The site on this bacterial AMP-binding enzyme poses a problem of mixed charge. One loop holds an arginine and an aspartate almost side by side, and the adjoining helix mixes nonpolar side chains with glutamates. The binder that must accommodate both is an antibody Fv.

Target: GPFDVESALIEHPAVIEAAVIGKPDPERTELVKAFVVLQPQFRADAALAEELKQHVRKRLSAHAYPREVEFVDELPKTPSGKIQRFLLRNQEIAKAQAGVN

Starting design: VH: EVKLVESGGGLVKPGGSLKLSCAASGFTFSDYIMSWIRQTPEKRLEWVATILQYLGSTYYPDSVKGRFTISKDNARNTLYLQMSSLRSGDTALYYCTRDGTRYSGLDVWGQGTTVTVSS VL: DVLMTQTPLSLPVSLGDQASISCRSSQSLQDSSGNNYLEWYLQKPGQSPKLLIYKGSDRASGVPDRFSGSGSGTDFTLKISRVEAEDLGVYYCFQVAHLPYTFGSGTKLEIK

Modelled complex:
């Protein structure tokens, strides 16, 4: 599940925190997407995104790893510190409806 | 002073092999992503290889994949590029580069070492 | 592979002029948070390239404020508000949004 993907991502020293959602996708019905906050010494680029995907794939399975990784400066949280994954999913739904992806 | 110095370039025949070295100083070498970039005689810049600092994952464009291997020795602060099955299209000035932290680009470049592949 | 198209290929200027260089990509370089994975480099004659701009618009350390980067997605511009002699050379854009990483073909900034 998404919790297992998040736990695998956090094991990587580049990752401060991660949130994983299912987003709408025309080809797969739903895609696993990860939002990752990086430690400052790691570069947010395509090579690191690919390394994180392969790390999760090795730890879990070919069907559990995120197909998309996006680097963000911070994750949305409640005042008590809980990550608000529904906001991330709603943003992705809105982008898909507007044709932005 | 942050510094990168390449060496090991030379003239080689097609099909030959060559190993480039890049000596790094002035920074904690093991903390940084390192890359090789080459500049052709026509002055085009081409990305050749990247090695990440933690797991040592390596990435290459198809043009060199299977023929070139990037590696590093953290104890010696040295980056390497092993080149094999060289072609005339590999003739270039090869730069060692340090990827900056987080969004900050290739912030340090060496002077380059020239590889010429000619019959 | 992402094709990076720079225009113009050659840009003759007089010292003190404003200069504008375009870089267009065949795929978006922007993520859904709005970050642009586009960099600008200057190679002065006889020297190695040097980083000018990262993230599309952020100046690297030590780069004068007469250099500004703008644009998003597929269309990026580097502007020099008042060209100085030390600005002459070849400018390259570089994308790190997609593997393989690719450079533009270069724009030579030279004196009329």
């Amino acid at each position: 599940g998404p919790f297992d993907v998040e736990s695998a991502l956090i094991e990587h020293p580049a990752v401060i925190e991660a949130a994983v959602i299912g987003k709408p996708d025309p080809e797969r019905t739903e895609l696993v997407k990860a939002f990752v906050v990086l430690q400052p010494q790691f570069r947010a680029d395509a090579a690191l995104a690919e390394e994180l995907k392969q790390h999760v794939r090795k730890r879990l399975s070919a069907h559990a790893y995120p197909r998309e990784v996006e680097f963000v400066d911070e994750l949305p949280k409640t005042p008590s510190g809980k990550i608000q994954r529904f906001l991330l999913r709603n943003q992705e739904i809105a982008k898909a409806q507007a044709g932005v992806n | 002073e942050v510094k990168l110095v390449e060496s090991g370039g030379g003239l080689v025949k097609p099909g030959g092999s060559l190993k480039l070295s890049c000596a790094a100083s002035g920074f904690t070498f093991s903390d940084y992503i390192m890359s090789w970039i080459r500049q052709t005689p026509e002055k085009r810049l081409e990305w050749v290889a990247t090695i990440l600092q933690y797991l040592g994952s390596t990435y290459y464009p198809d043009s060199v994949k299977g023929r070139f291997t990037i590696s590093k020795d953290n104890a010696r602060n040295t980056l390497y590029l092993q080149m094999s099955s060289l072609r005339s299209g590999d003739t270039a000035l090869y730069y060692c580069t340090r990827d900056g932290t987080r969004y900050s680009g290739l912030d340090v470049w060496g002077q380059g070492t020239t590889v010429t592949v000619s019959s | 592979d992402v094709l990076m198209t720079q225009t113009p290929l050659s840009l003759p200027v007089s010292l003190g002029d404003q200069a504008s260089i375009s870089c267009r990509s065949s795929q978006s370089l922007q993520d859904s948070s709005g970050n642009n994975y586009l960099e600008w480099y200057l190679q002065k004659p006889g020297q190695s390239p040097k980083l000018l701009i990262y993230k599309g618009s952020d100046r690297a350390s030590g780069v004068p404020d007469r250099f500004s980067g703008s644009g998003s997605g597929t269309d990026f511009t580097l502007k020099i508000s008042r060209v100085e002699a030390e600005d002459l050379g070849v400018y390259y854009c570089f994308q790190v949004a997609h593997l393989p990483y690719t450079f533009g073909s270069g724009t030579k900034l030279e004196i009329k």

All structures and outcomes here are computed predictions, not measurements. Numbering is sequential along each chain. Binder residues are marked heavy or light, and all others belong to the target. Each trial modifies the parent, the best design so far, and is compared with it.

The first trial, heavy Leu55→Tyr, replaces a CDR-H2 leucine that rests against target Glu51. Predicted affinity falls sharply. No reliable bound structure emerges, so contacts cannot explain the loss.

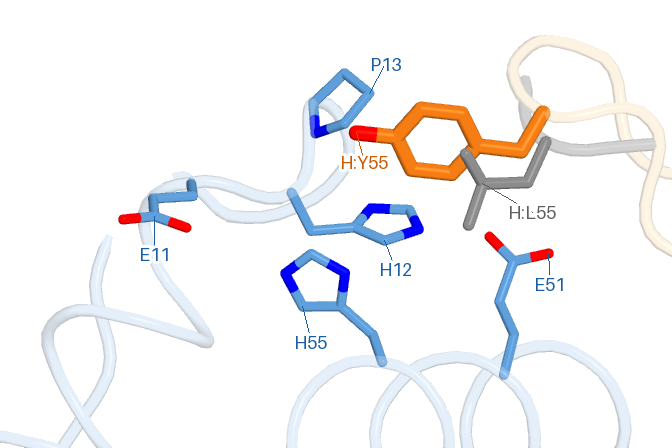
Heavy Leu55→Tyr is shown near target His12, Glu51 and His55, with the old side chain gray, the new one orange and target residues blue. Here and below, any dashes link polar atoms that lie close in one sampled model; some don't hold up in repeat predictions, and the text doesn't count them.

Heavy Ile33→Lys changes a CDR-H1 residue that only grazes target Arg43. Predicted affinity rises sharply, and this design becomes the parent. The lysine forms a salt bridge with Asp45, and heavy Leu55 gains contact with target His12 and His55. The positive charge probably helps by pairing with an aspartate that lies unfavorably close to heavy Asp99.

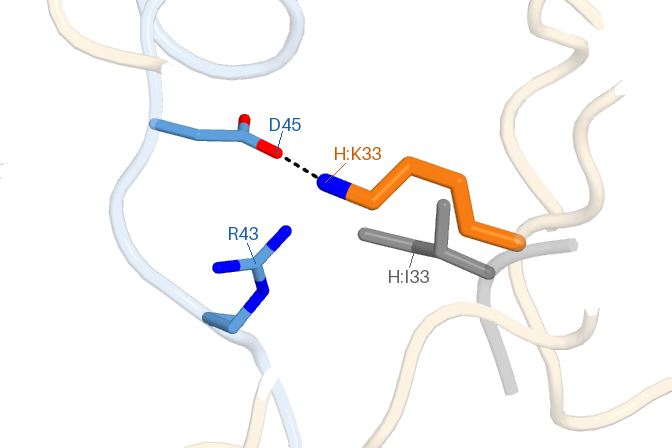
Heavy Ile33→Lys is shown with target Arg43 and Asp45.

In CDR-H3, heavy Thr101→Pro alters a residue lying against target Gln41. The substitution is expected to reduce affinity. Proline keeps that contact, so the cost may come from its constraint on the loop backbone.

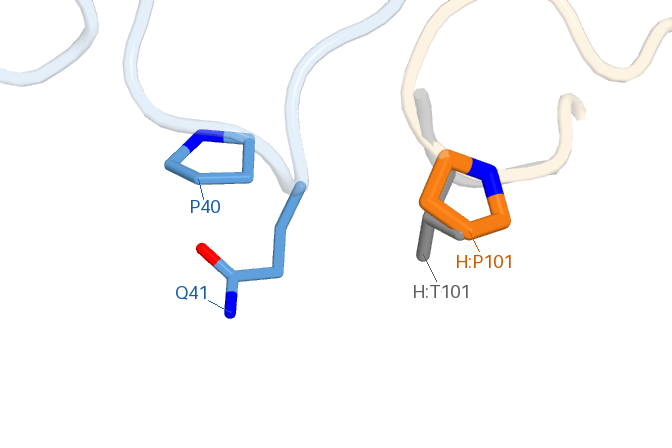
Heavy Thr101→Pro appears beside target Pro40 and Gln41.

The next trial pairs heavy Leu55→Phe with light Leu99→Val. The heavy leucine touches target His12, Glu51 and His55, and the light one Ala46 and Glu50. Predicted affinity falls. Phenylalanine retains all three partners, while the shorter valine loses Glu50. That lost packing may matter, but neither substitution is tested alone.

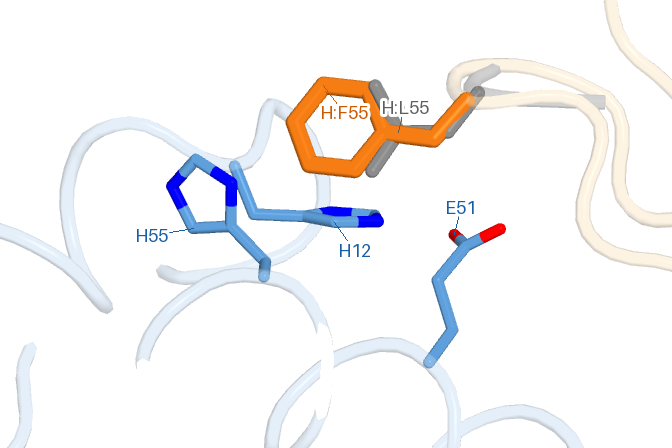
Heavy Leu55→Phe is drawn with target His12, Glu51 and His55.

Heavy Gly105→Asp and light Tyr101→Arg are made together. The glycine brushes target Arg43, while the tyrosine lies against Asp45 and hydrogen-bonds to it and to the Ala47 backbone. Predicted affinity falls steeply, and the complex cannot be placed with confidence. Two new charges may upset the pairing around Arg43 and Asp45.

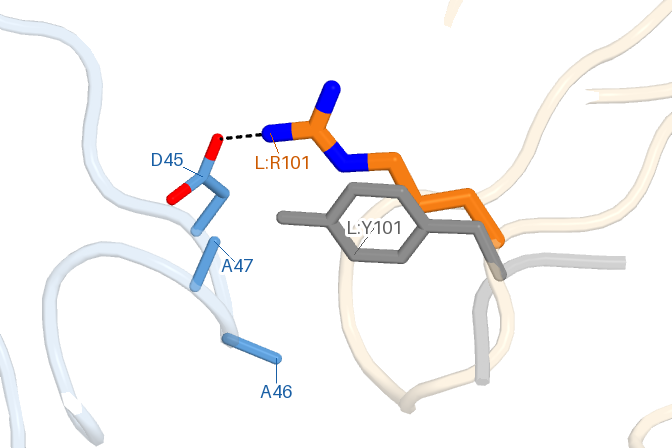
Light Tyr101→Arg is shown near target Asp45, Ala46 and Ala47.

Heavy Leu52→Arg replaces a side chain nestled against Ala47, Leu48 and Glu51 on the target helix. This is expected to reduce affinity greatly. Arginine forms salt bridges with Asp45 and Glu51 but loses Ala47, and nearby heavy Leu55 and heavy Ser57 also lose contacts. The new charge pairs apparently cannot repay the disturbed nonpolar fit.

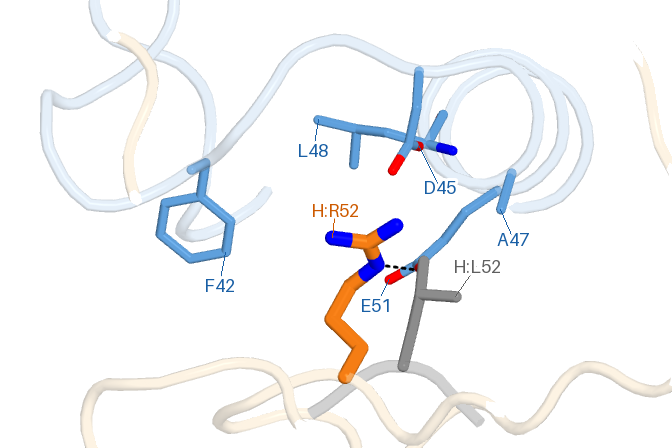
Heavy Leu52→Arg appears among target Asp45, Ala47, Leu48 and Glu51.

Heavy Tyr54→Arg with light Tyr37→Ser removes two rings, the first touching target His12 and Pro13, the second Ala44 and Asp45. Predicted affinity falls. Arginine lies against Pro13 and Phe42, while serine scarcely reaches Ala44. Reduced cover of the target loop is a plausible cause, although either substitution could be responsible.

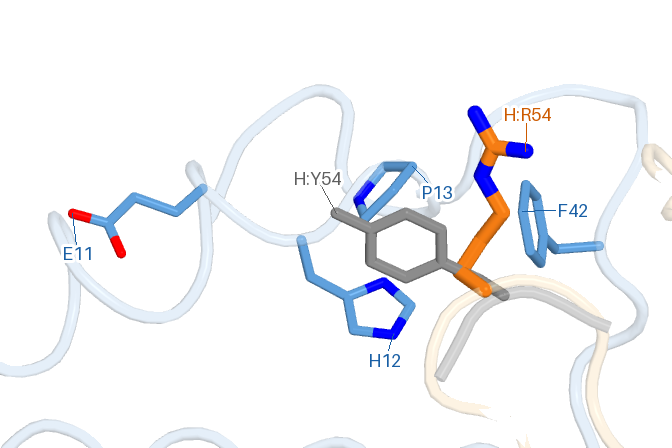
Heavy Tyr54→Arg is drawn with target His12, Pro13 and Phe42.

Another trial combines heavy Gln53→Ile, at a marginal contact with target Phe42, and light Tyr101→Trp, at the residue bonded to Asp45 and Ala47. A large fall in predicted affinity follows. Isoleucine makes no lasting contact, and tryptophan touches Asp45 and Ala47 without hydrogen bonds. The larger ring may fit poorly, or the isoleucine may disturb CDR-H2.

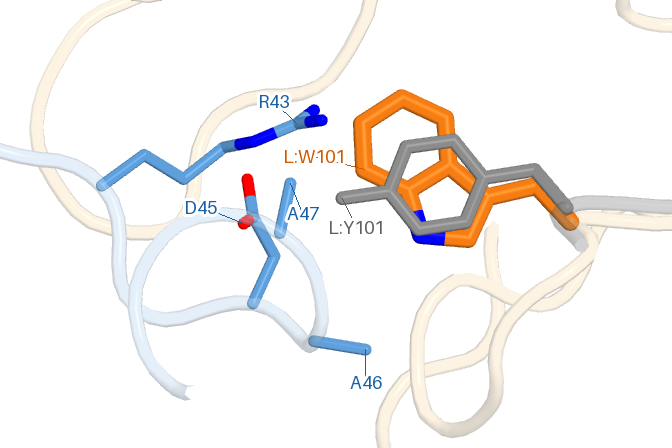
Light Tyr101→Trp is shown with target Arg43, Asp45, Ala46 and Ala47.

Heavy Tyr54→Leu exchanges the ring on target His12 and Pro13 for an aliphatic side chain. Predicted affinity is essentially unchanged, and the parent stays. Leucine keeps both partners and adds Ala14 and Phe42, suggesting that this patch accepts nonpolar bulk without requiring a ring.

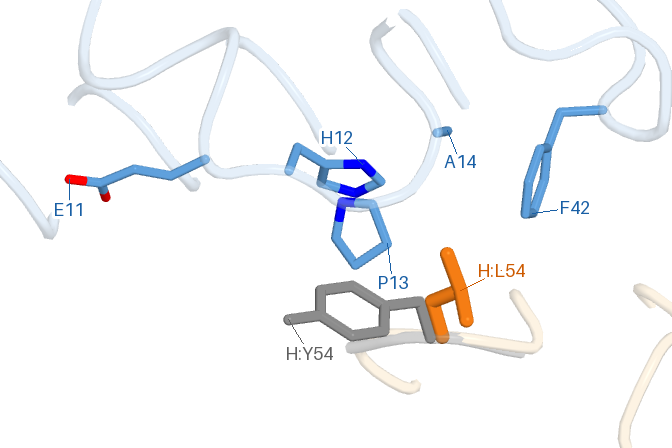
Heavy Tyr54→Leu appears beside target His12, Pro13, Ala14 and Phe42.

Heavy Lys33→Arg alters the salt-bridge partner of target Asp45. Predicted affinity holds about level, so lysine is retained. Arginine preserves the bridge and also presses against the like-charged Arg43. Positive charge seems to matter more here than exact shape.

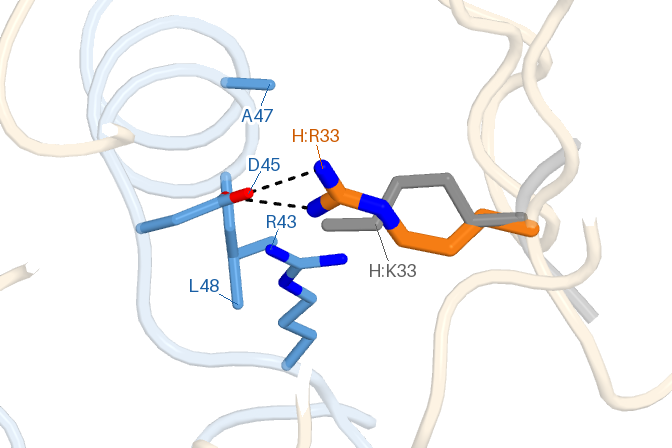
Heavy Lys33→Arg is drawn near target Arg43 and Asp45.

Light Ser33→Gly and light Tyr101→Phe each remove a hydroxyl. The serine hydrogen-bonds to target Glu70, and the tyrosine to Asp45 and the Ala47 backbone. Affinity is expected to stay much the same, and the parent is kept. Glycine hardly meets Glu70, while phenylalanine packs along Asp45, Ala46 and Ala47. The lost hydrogen bonds appear dispensable, unless the two substitutions offset each other.

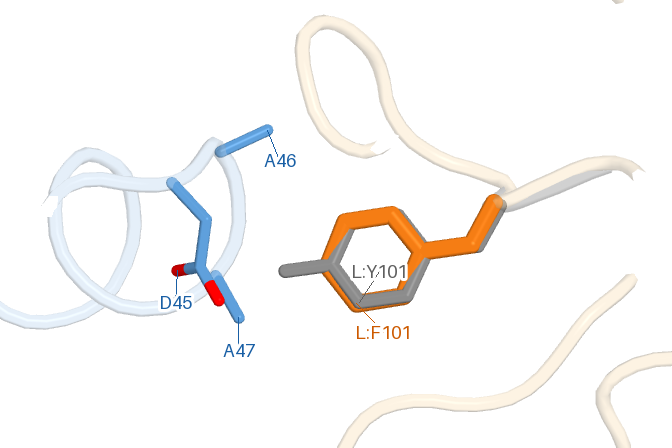
Light Tyr101→Phe is shown beside target Asp45, Ala46 and Ala47.

Light Tyr37→His changes the CDR-L1 ring covering target Ala44 and Asp45. Predicted affinity falls sharply. Histidine touches Ala44 and hydrogen-bonds to its backbone but no longer reaches Asp45, and light Ser32 loses its bond to Lys95. As with serine earlier, a smaller polar residue probably cannot replace the tyrosine's packing.

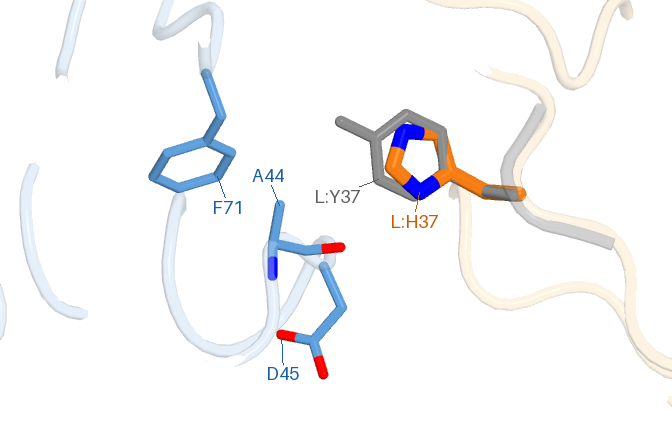
Light Tyr37→His appears with target Ala44, Asp45 and Phe71.

Heavy Leu52→Phe, at the contact with target Ala47, Leu48 and Glu51, is joined by light Glu39→Phe, at a salt bridge to Arg43. Together they are expected to reduce affinity greatly. No dependable binding arrangement is found, so crowding at the helix and loss of the charge pair remain untested explanations.

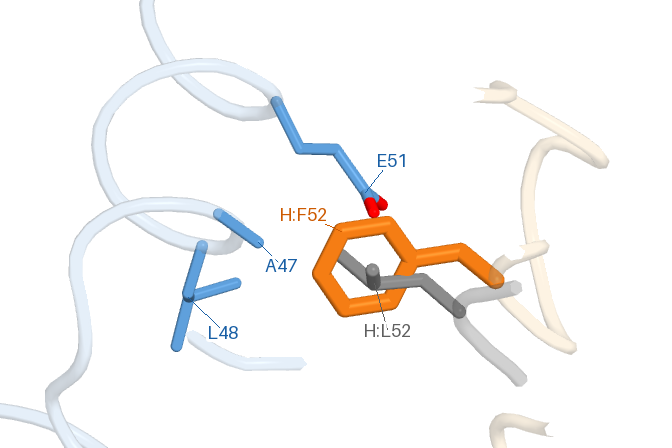
Heavy Leu52→Phe is drawn against target Ala47, Leu48 and Glu51.

Heavy Leu55→Tyr returns, now with light Val96→Ile. The leucine touches target His12, Glu51 and His55, while the valine touches Asp45 and shares a backbone hydrogen bond with Ala46. Predicted affinity rises, and both substitutions enter the parent. The new residues keep those contacts, and isoleucine also reaches Arg43. Fuller packing may explain the gain, but neither substitution can be credited alone. The contrast with the first trial suggests that the tyrosine's effect depends on context, which now includes heavy Lys33 and light Ile96.

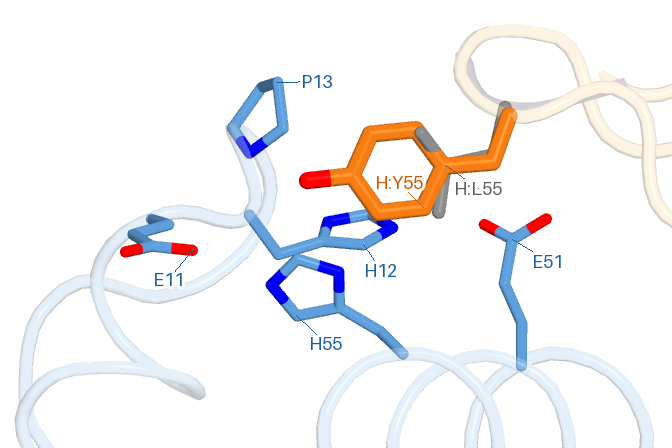
Heavy Leu55→Tyr is shown among target His12, Pro13, Glu51 and His55.

Heavy Asp99→Trp and light Glu39→Leu replace the two carboxylates that form salt bridges with target Arg43. Predicted affinity falls steeply. Tryptophan only skims Asp45, leucine finds no stable partner, and heavy Arg102 loses its backbone bond to Pro40. Leaving Arg43 without a countercharge is the likely cost, though the tryptophan's bulk may contribute.

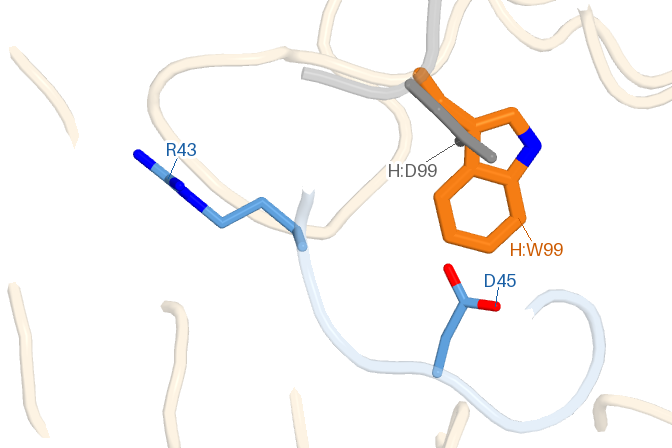
Heavy Asp99→Trp appears near target Arg43 and Asp45.

Heavy Tyr55→His changes the ring lying against target His12, Glu51 and His55. Predicted affinity scarcely moves, and tyrosine is retained. The new histidine loses His12, keeps the other two partners and hydrogen-bonds to target His55, perhaps an even trade of packing for a polar contact.

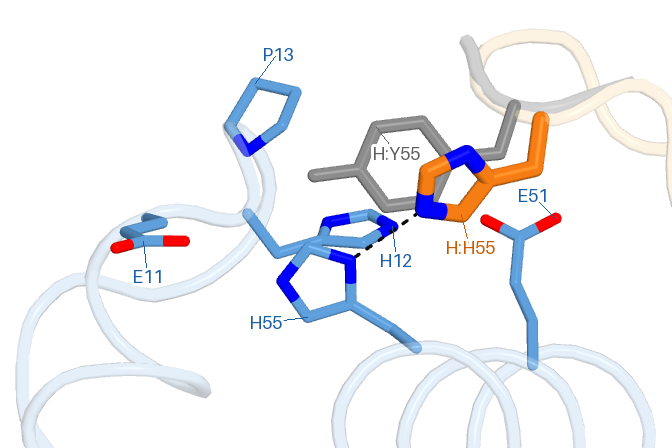
Heavy Tyr55→His is drawn with target His12, Glu51 and His55.

The best design overall carries heavy Ile33→Lys, heavy Leu55→Tyr and light Val96→Ile. Together they are expected to enhance affinity greatly over the start, and the interface is modelled with confidence.

Final design: VH: EVKLVESGGGLVKPGGSLKLSCAASGFTFSDYKMSWIRQTPEKRLEWVATILQYYGSTYYPDSVKGRFTISKDNARNTLYLQMSSLRSGDTALYYCTRDGTRYSGLDVWGQGTTVTVSS VL: DVLMTQTPLSLPVSLGDQASISCRSSQSLQDSSGNNYLEWYLQKPGQSPKLLIYKGSDRASGVPDRFSGSGSGTDFTLKISRVEAEDLGVYYCFQIAHLPYTFGSGTKLEIK

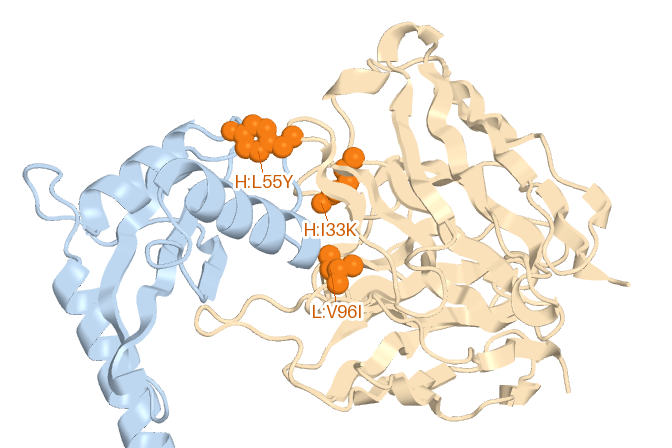
The final complex is shown with the target pale blue, the binder pale orange and the side chains that differ from the start as orange spheres.

The predictions favor a binder that answers both charges of the target loop: lysine or arginine at heavy 33 for Asp45, and carboxylates at heavy 99 and light 39 for Arg43, although neither acid is tested alone. Around these pairs they favor close packing, with leucine at heavy 52 on the helix and tyrosine at light 37 over Ala44. Heavy 54 accepts tyrosine or leucine, and light 101 appears to accept tyrosine or phenylalanine. Tyrosine or histidine suits heavy 55 when heavy Lys33 and light Ile96 are present. The predictions disfavor proline at heavy 101, nonpolar replacements for the partners of Arg43, and new salt bridges or hydrogen bonds gained at the expense of packing at heavy 52 or light 37.